# Reshaping a nanobody against an aminoglycoside phosphotransferase

Our target is an aminoglycoside phosphotransferase from Streptacidiphilus: MTTQLGDDAHYVDTTARLFGWLVDWQESGRLLLRRGEWVAQVHFSASRAFVRSLVHGPARESRELGLTETIKLLEREGFPVPRLGS

Our starting nanobody, numbered sequentially along its chain, is: QVQLQESGGGLVQAGGSLRLSCAASGRTDGIKLMGWFRQAPGKEREFVAAISRLAGNTYDADSVKGRFAISRDNAKNTVYLQMNSLKPEDTAVYYCAAWVLRYLGGIYDHKYYWGQGTQVTVSS

Computed backbone of the complex, before any changes:
Amino acid sequence: MTTQLGDDAHYVDTTARLFGWLVDWQESGRLLLRRGEWVAQVHFSASRAFVRSLVHGPARESRELGLTETIKLLEREGFPVPRLGS
Amino acid sequence: QVQLQESGGGLVQAGGSLRLSCAASGRTDGIKLMGWFRQAPGKEREFVAAISRLAGNTYDADSVKGRFAISRDNAKNTVYLQMNSLKPEDTAVYYCAAWVLRYLGGIYDHKYYWGQGTQVTVSS
Repeated sequence: MTTQLGDDAHYVDTTARLFGWLVDWQESGRLLLRRGEWVAQVHFSASRAFVRSLVHGPARESRELGLTETIKLLEREGFPVPRLGS
Repeated sequence: QVQLQESGGGLVQAGGSLRLSCAASGRTDGIKLMGWFRQAPGKEREFVAAISRLAGNTYDADSVKGRFAISRDNAKNTVYLQMNSLKPEDTAVYYCAAWVLRYLGGIYDHKYYWGQGTQVTVSS
């Protein structure tokens, strides 16, 4: 039984929202994340497992990131937007 | 499941310094971010500073940038807020907060935990 990354889509989604990224789930099932000049397109398998992120930053060069690198980017370029209550 | 204990608050003259501490205990393995909020009487609680667990990135509100510094000791599950060049406007109850992400039944769940608060009073 795997309990670590049972739904990578939720992990990326909740991290992006905590760190103030604009979150846009596309009809294809891809997740588009934006903050400032940063854009990340996150791809998931049919089972919602992480496949890759394709990322553009201020330099406008595309890079492919793994899951951990994606999370670190969201934290590095983001700013916490904690919601109070419940 | 997570308990937060603040310490280090008190009364200080304008221009002075204080160091706040917040120790996390309980089920701390899911903590992704720890930080500080403050609330002055009659005002909404506002973000002060935070530090991420994975990368150690720090975040400061504009009102405290350059004056306050957050740091951490991951071995002790503790974060610190060094508060310098204090102003009367910094007077508030300072709350420690922890953002926790846990895997529960096929979904990541998230929740904020709060400490009880520590009073900081800056006299002119």

Every structure and binding outcome here is computed rather than measured.

## 1. Y112D

We alter the binder by Y112D, and its predicted grip stays about the same. This CDR3 tyrosine rests against the target's P82, whereas aspartate only grazes its R83, so the ring seems dispensable here. Our template, meaning the best design so far, remains the starting sequence.

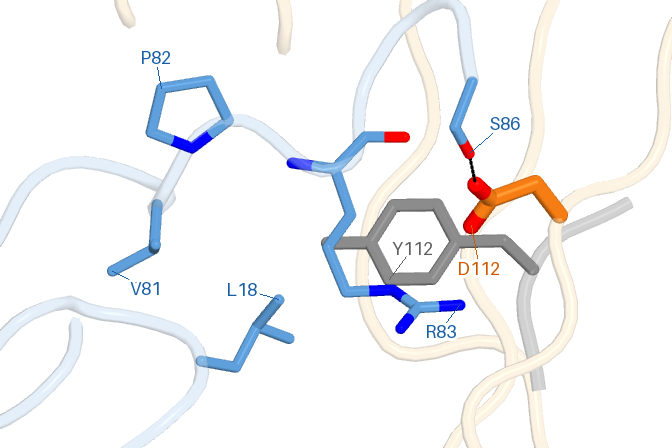
Y112D near target P82 and R83, with the old side chain gray, the new one orange and target residues blue. In every panel, a dashed line is a polar contact in that particular model; the text follows the consensus of the predictions, so the two can differ.

## 2. K32L

After K32L, the binder is predicted to bind far more tightly. In CDR1, lysine hardly reaches the target's Y11, but leucine settles against both Y11 and L18. Presumably this hydrophobic helical surface prefers a greasy partner to a charged one. CDR2 also gains contacts, including a hydrogen bond from the L54 backbone to target E75. This mutant becomes the template.

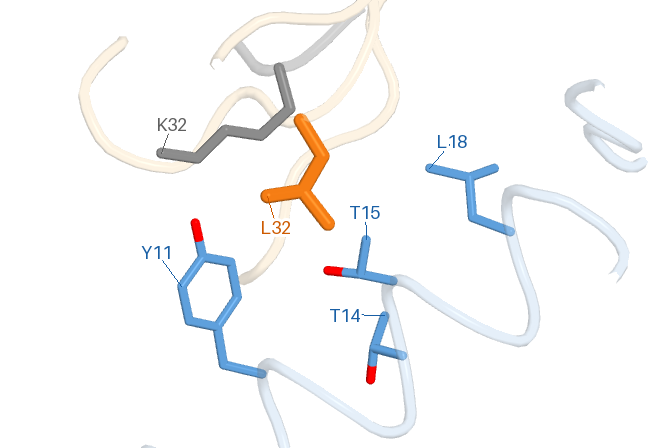
K32L beside target Y11 and L18.

## 3. S52T

If we give the binder S52T, we expect far worse binding. Serine, in CDR2, touches target F19 and hydrogen-bonds to target E75. With threonine, no reliable complex emerges. The hydroxyl survives, so the extra methyl may be crowding a tight spot. We keep serine.

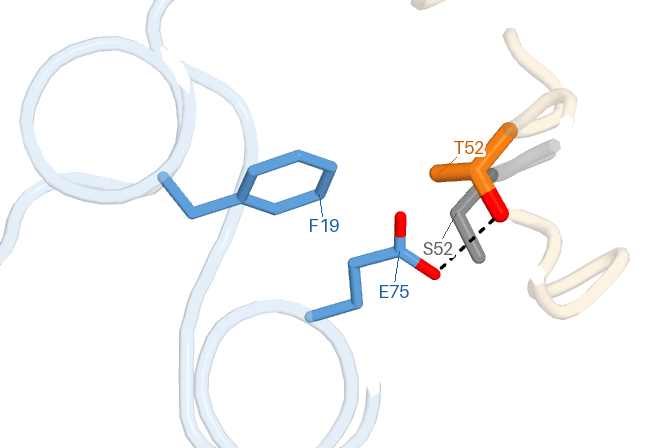
S52T beside target F19 and E75.

## 4. W99F and Y108W

The mutant with W99F and Y108W is predicted to bind far more tightly than the template. Both changes lie in CDR3. The smaller ring at 99 keeps target L18 and trades P82 for T14. The larger ring at 108 keeps target D7 and H10, but gives up G6 and a hydrogen bond to the D7 backbone. Framework contacts with target L84 also disappear.

Perhaps the rings simply fit better, but the contacts don't explain the gain, and we cannot credit either change alone. Both enter the template.

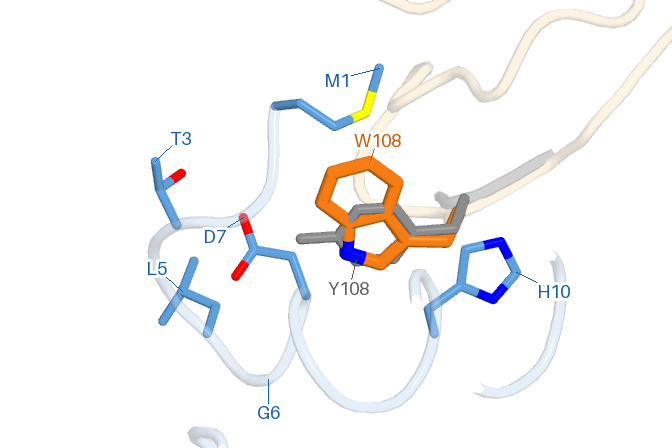
Y108W beside target G6, D7 and H10.

## 5. A55S

We alter the binder by A55S, and its modelled grip loosens sharply. This CDR2 alanine lies against target K72 while its backbone hydrogen-bonds to target E75. The mutant cannot be placed reliably, perhaps because a hydroxyl is awkward to accommodate there. The template stands.

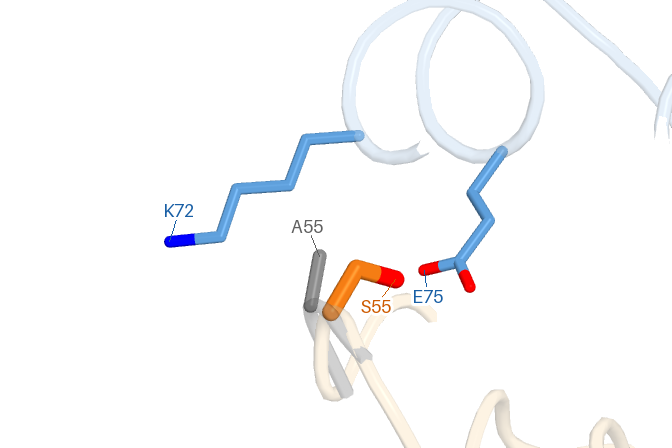
A55S laid onto the earlier design's pose, beside target K72 and E75.

## 6. D29S and A55S

After D29S and A55S, the binder is expected to bind far more loosely. D29, in CDR1, has no lasting contact with the target, and the mutant finds no convincing bound position. Since A55S does this alone, it is the likely cause. We keep neither.

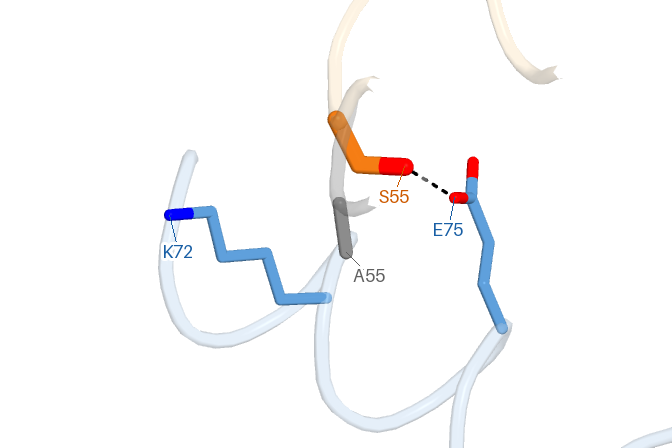
A55S beside target K72 and E75.

## 7. D29S

If we give the binder only D29S, we expect it to bind much as before. Neither side chain steadily touches the target, which supports blaming A55S in the previous mutant. The template keeps aspartate.

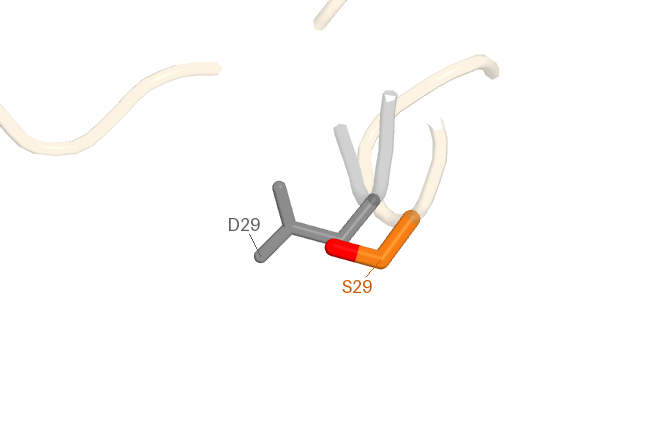
D29S, with no target residue close enough to draw.

## 8. G30S and L54V

The mutant with G30S and L54V is predicted to bind about as tightly as the template. The new CDR1 serine just brushes target Q4. In CDR2, the shorter valine loses target T68 but retains I71, K72 and its backbone hydrogen bond to E75. New contacts elsewhere, with target E75 and L5, may compensate. Neither change is carried forward.

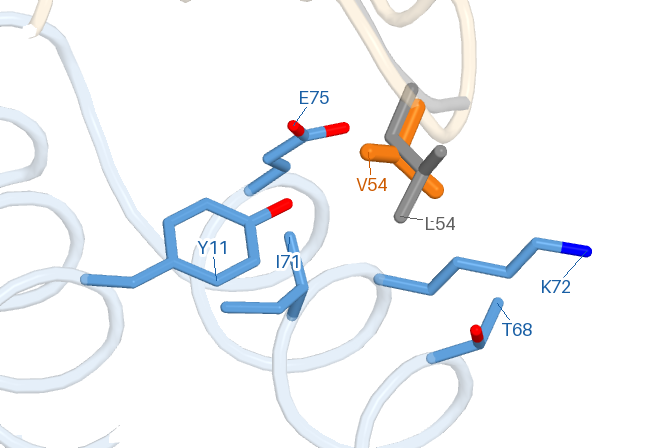
L54V near target T68, I71, K72 and E75.

## 9. S52A and H110L

We alter the binder by S52A and H110L, and its computed grip loosens. Alanine still touches target F19 and E75 but lacks the hydroxyl that bonds to E75. In CDR3, leucine meets target T14 just as histidine does. The missing hydrogen bond is a plausible cause, though this pair cannot prove it. The template stands.

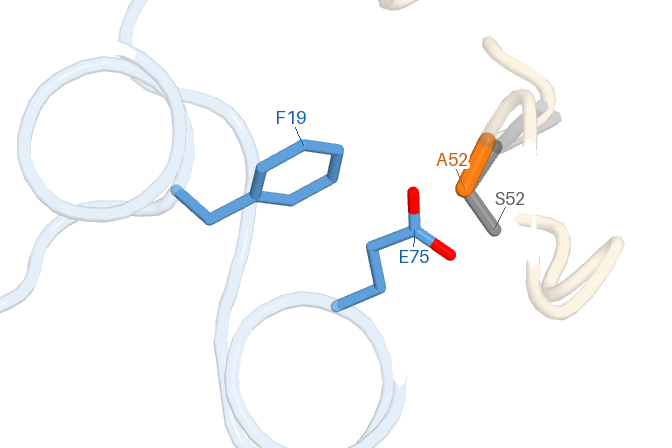
S52A beside target F19 and E75.

## 10. F99G and W108F

After F99G and W108F, predicted binding is weaker. Glycine loses target T14 and scarcely reaches L18, while the smaller ring at 108 keeps target H10 but shifts from D7 to D13 and W25. Other contacts rearrange too. Removing the ring at 99 may leave a hollow, although either change could be responsible. We keep neither.

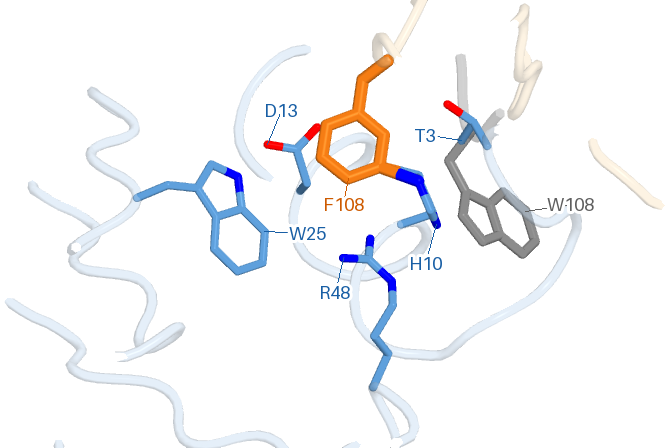
W108F, with the old binder laid onto the new pose, near target H10, D13 and W25.

## 11. F99I

If we give the binder F99I, we expect far worse binding. Phenylalanine covers target T14 and L18, whereas isoleucine yields no dependable complex. Hydrophobicity alone seems insufficient, and the flat ring probably matters. Phenylalanine stays.

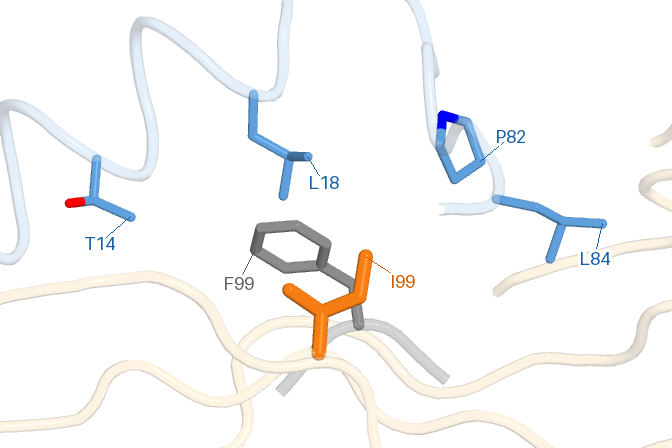
F99I near target T14, L18, P82 and L84.

## 12. L54I and L101S

The mutant with L54I and L101S is predicted to bind far less tightly than the template. L54 lies along target T68, I71 and K72, and L101, in CDR3, covers target H10, Y11 and T14. The mutant has no trustworthy placement. Since valine is tolerated at 54, we might suspect the small, polar serine at 101, but neither change is isolated. Both leucines stay.

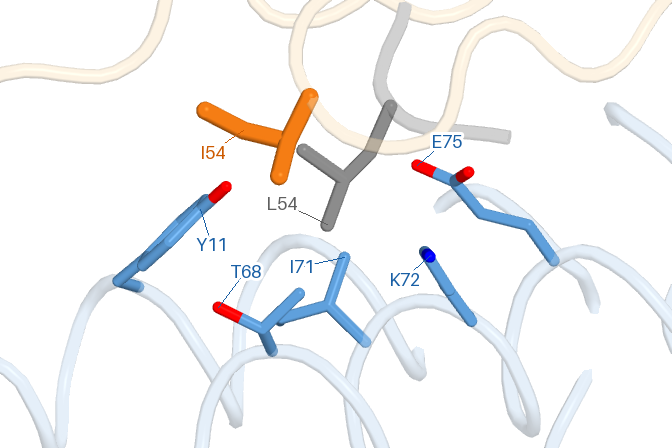
L54I near target T68, I71 and K72.

## 13. L33I

We alter the binder by L33I, and its modelled grip weakens greatly. This CDR1 leucine nestles among target L18, F19 and P80. Isoleucine is the same size, yet gives no reliable complex, suggesting that branching next to the backbone spoils the fit. We keep leucine.

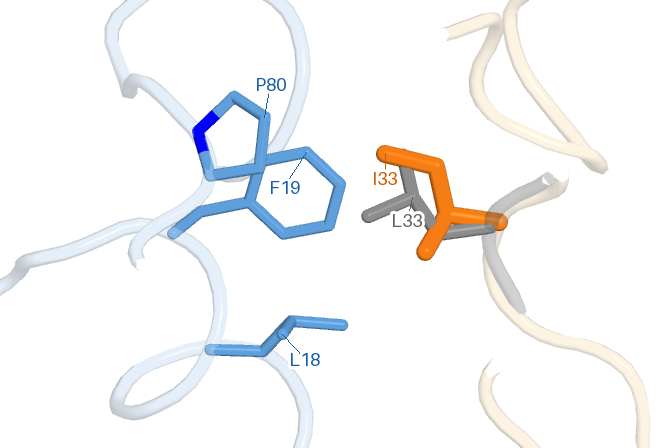
L33I among target L18, F19 and P80.

## 14. S52T

After S52T, now on the current template, the binder is again predicted to bind far more loosely. Serine still meets target F19 and E75, and threonine again leaves the placement uncertain. The CDR3 changes apparently make this site no more forgiving, so serine stays.

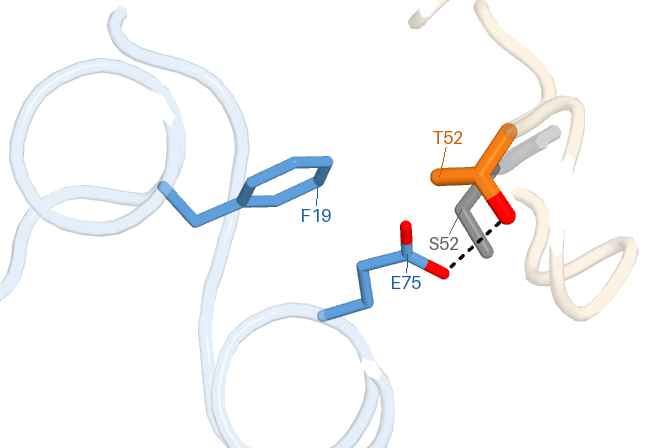
S52T beside target F19 and E75.

## 15. F99H

If we give the binder F99H, we expect far worse binding. Histidine offers a flat ring, but a smaller, more polar one, and no convincing complex emerges. The patch at target T14 and L18 seems to want a ring that is also nonpolar. We keep phenylalanine.

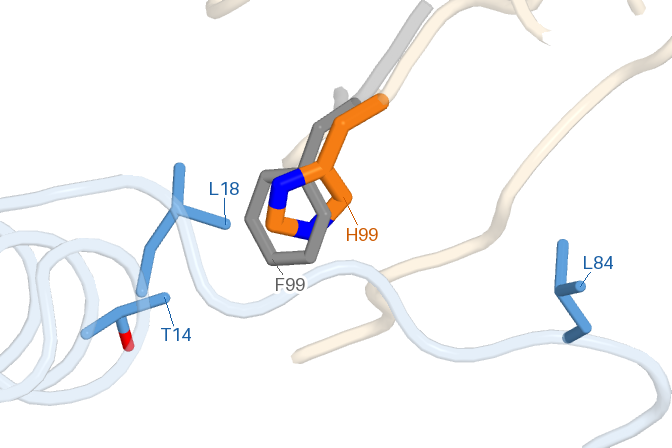
F99H near target T14, L18 and L84.

## 16. R53A

Taken alone, R53A is predicted to bind more tightly than the template. Both arginine and alanine merely graze target E75, and the binder's A55 loses contact with target K72, so the contacts don't explain the gain. Shedding a long, charged side chain may help CDR2 settle. This mutant becomes the template.

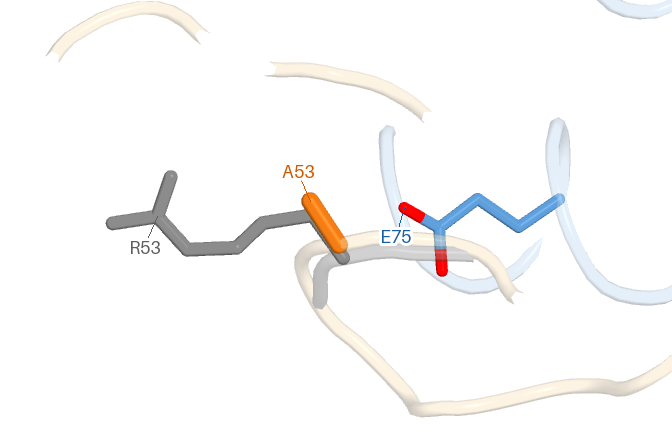
R53A beside target E75.

## 17. L32I

We alter the binder by L32I, and its predicted grip loosens. Leucine spans target Y11 and L18, but isoleucine retains only L18. Recall that lysine also makes little contact with Y11, so reaching that ring seems to matter. Leucine stays.

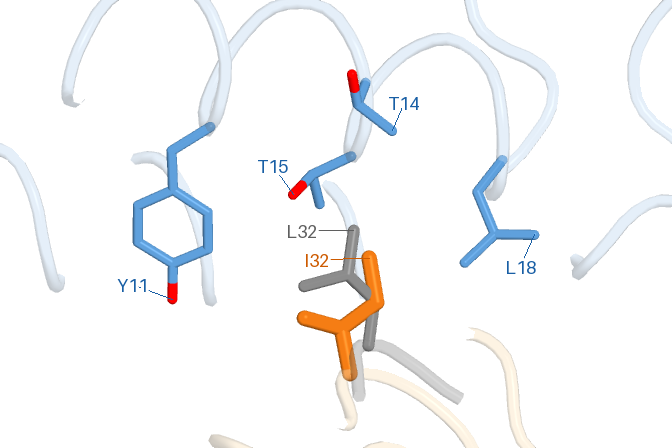
L32I beside target Y11 and L18.

## 18. A55P and Y112I

After A55P and Y112I, the binder is expected to bind far more loosely. In the template, the A55 backbone hydrogen-bonds to target E75, while Y112 touches target P82 and bonds to the backbone of V81. The mutant cannot be placed with confidence. Proline has no backbone NH to donate, making it the natural suspect, though Y112I may contribute. We keep neither.

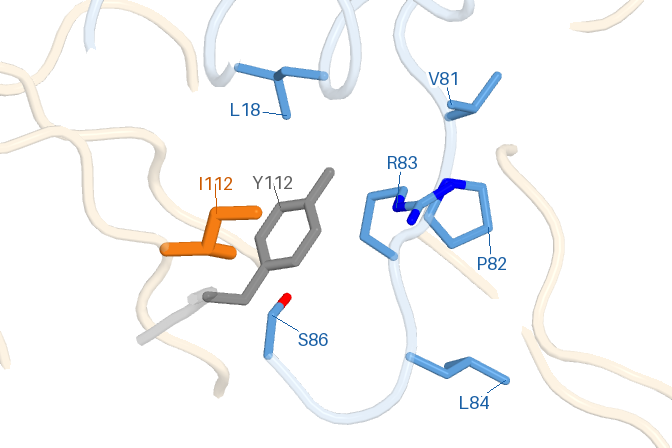
Y112I near target V81, P82 and R83.

## What this target wants

Our best design carries K32L, R53A, W99F and Y108W, and is predicted, with a confidently modelled interface, to bind far better than the start: QVQLQESGGGLVQAGGSLRLSCAASGRTDGILLMGWFRQAPGKEREFVAAISALAGNTYDADSVKGRFAISRDNAKNTVYLQMNSLKPEDTAVYYCAAFVLRYLGGIWDHKYYWGQGTQVTVSS

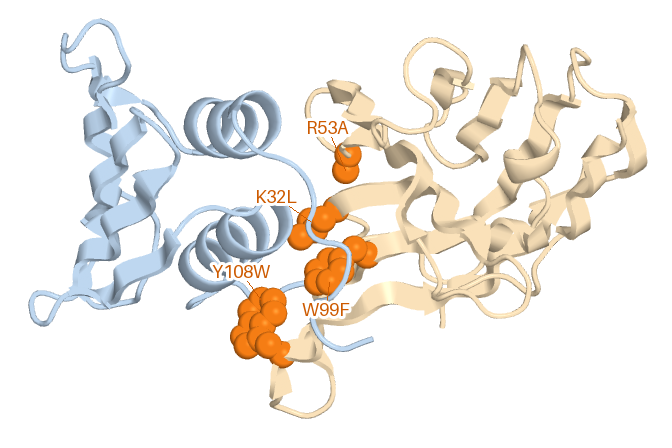
The whole final complex, with the target pale blue, the binder pale orange and side chains that differ from the start as orange spheres.

The predictions favor closely fitted hydrophobic side chains along the target helix running from D7 to F19. On the binder, that means leucines at 32, 33 and 101, and phenylalanine at 99 paired with tryptophan at 108. The binder's aromatic F37, F47 and Y59 cover the target loop from F79 to P82, though we never vary them.

They also favor hydrogen-bond donors around target E75, supplied by the binder's S52 hydroxyl and the backbone at 54 and 55. Alanine suits binder positions 53 and 55, with an aliphatic side chain at 54 facing target I71 and K72.

What do the predictions tell us to avoid in the binder? Lysine at 32, isoleucine at 32, 33 or 99, threonine at 52, histidine at 99, and serine or probably proline at 55. Several of these look conservative on paper, but against this target, shape appears to matter as much as chemical class.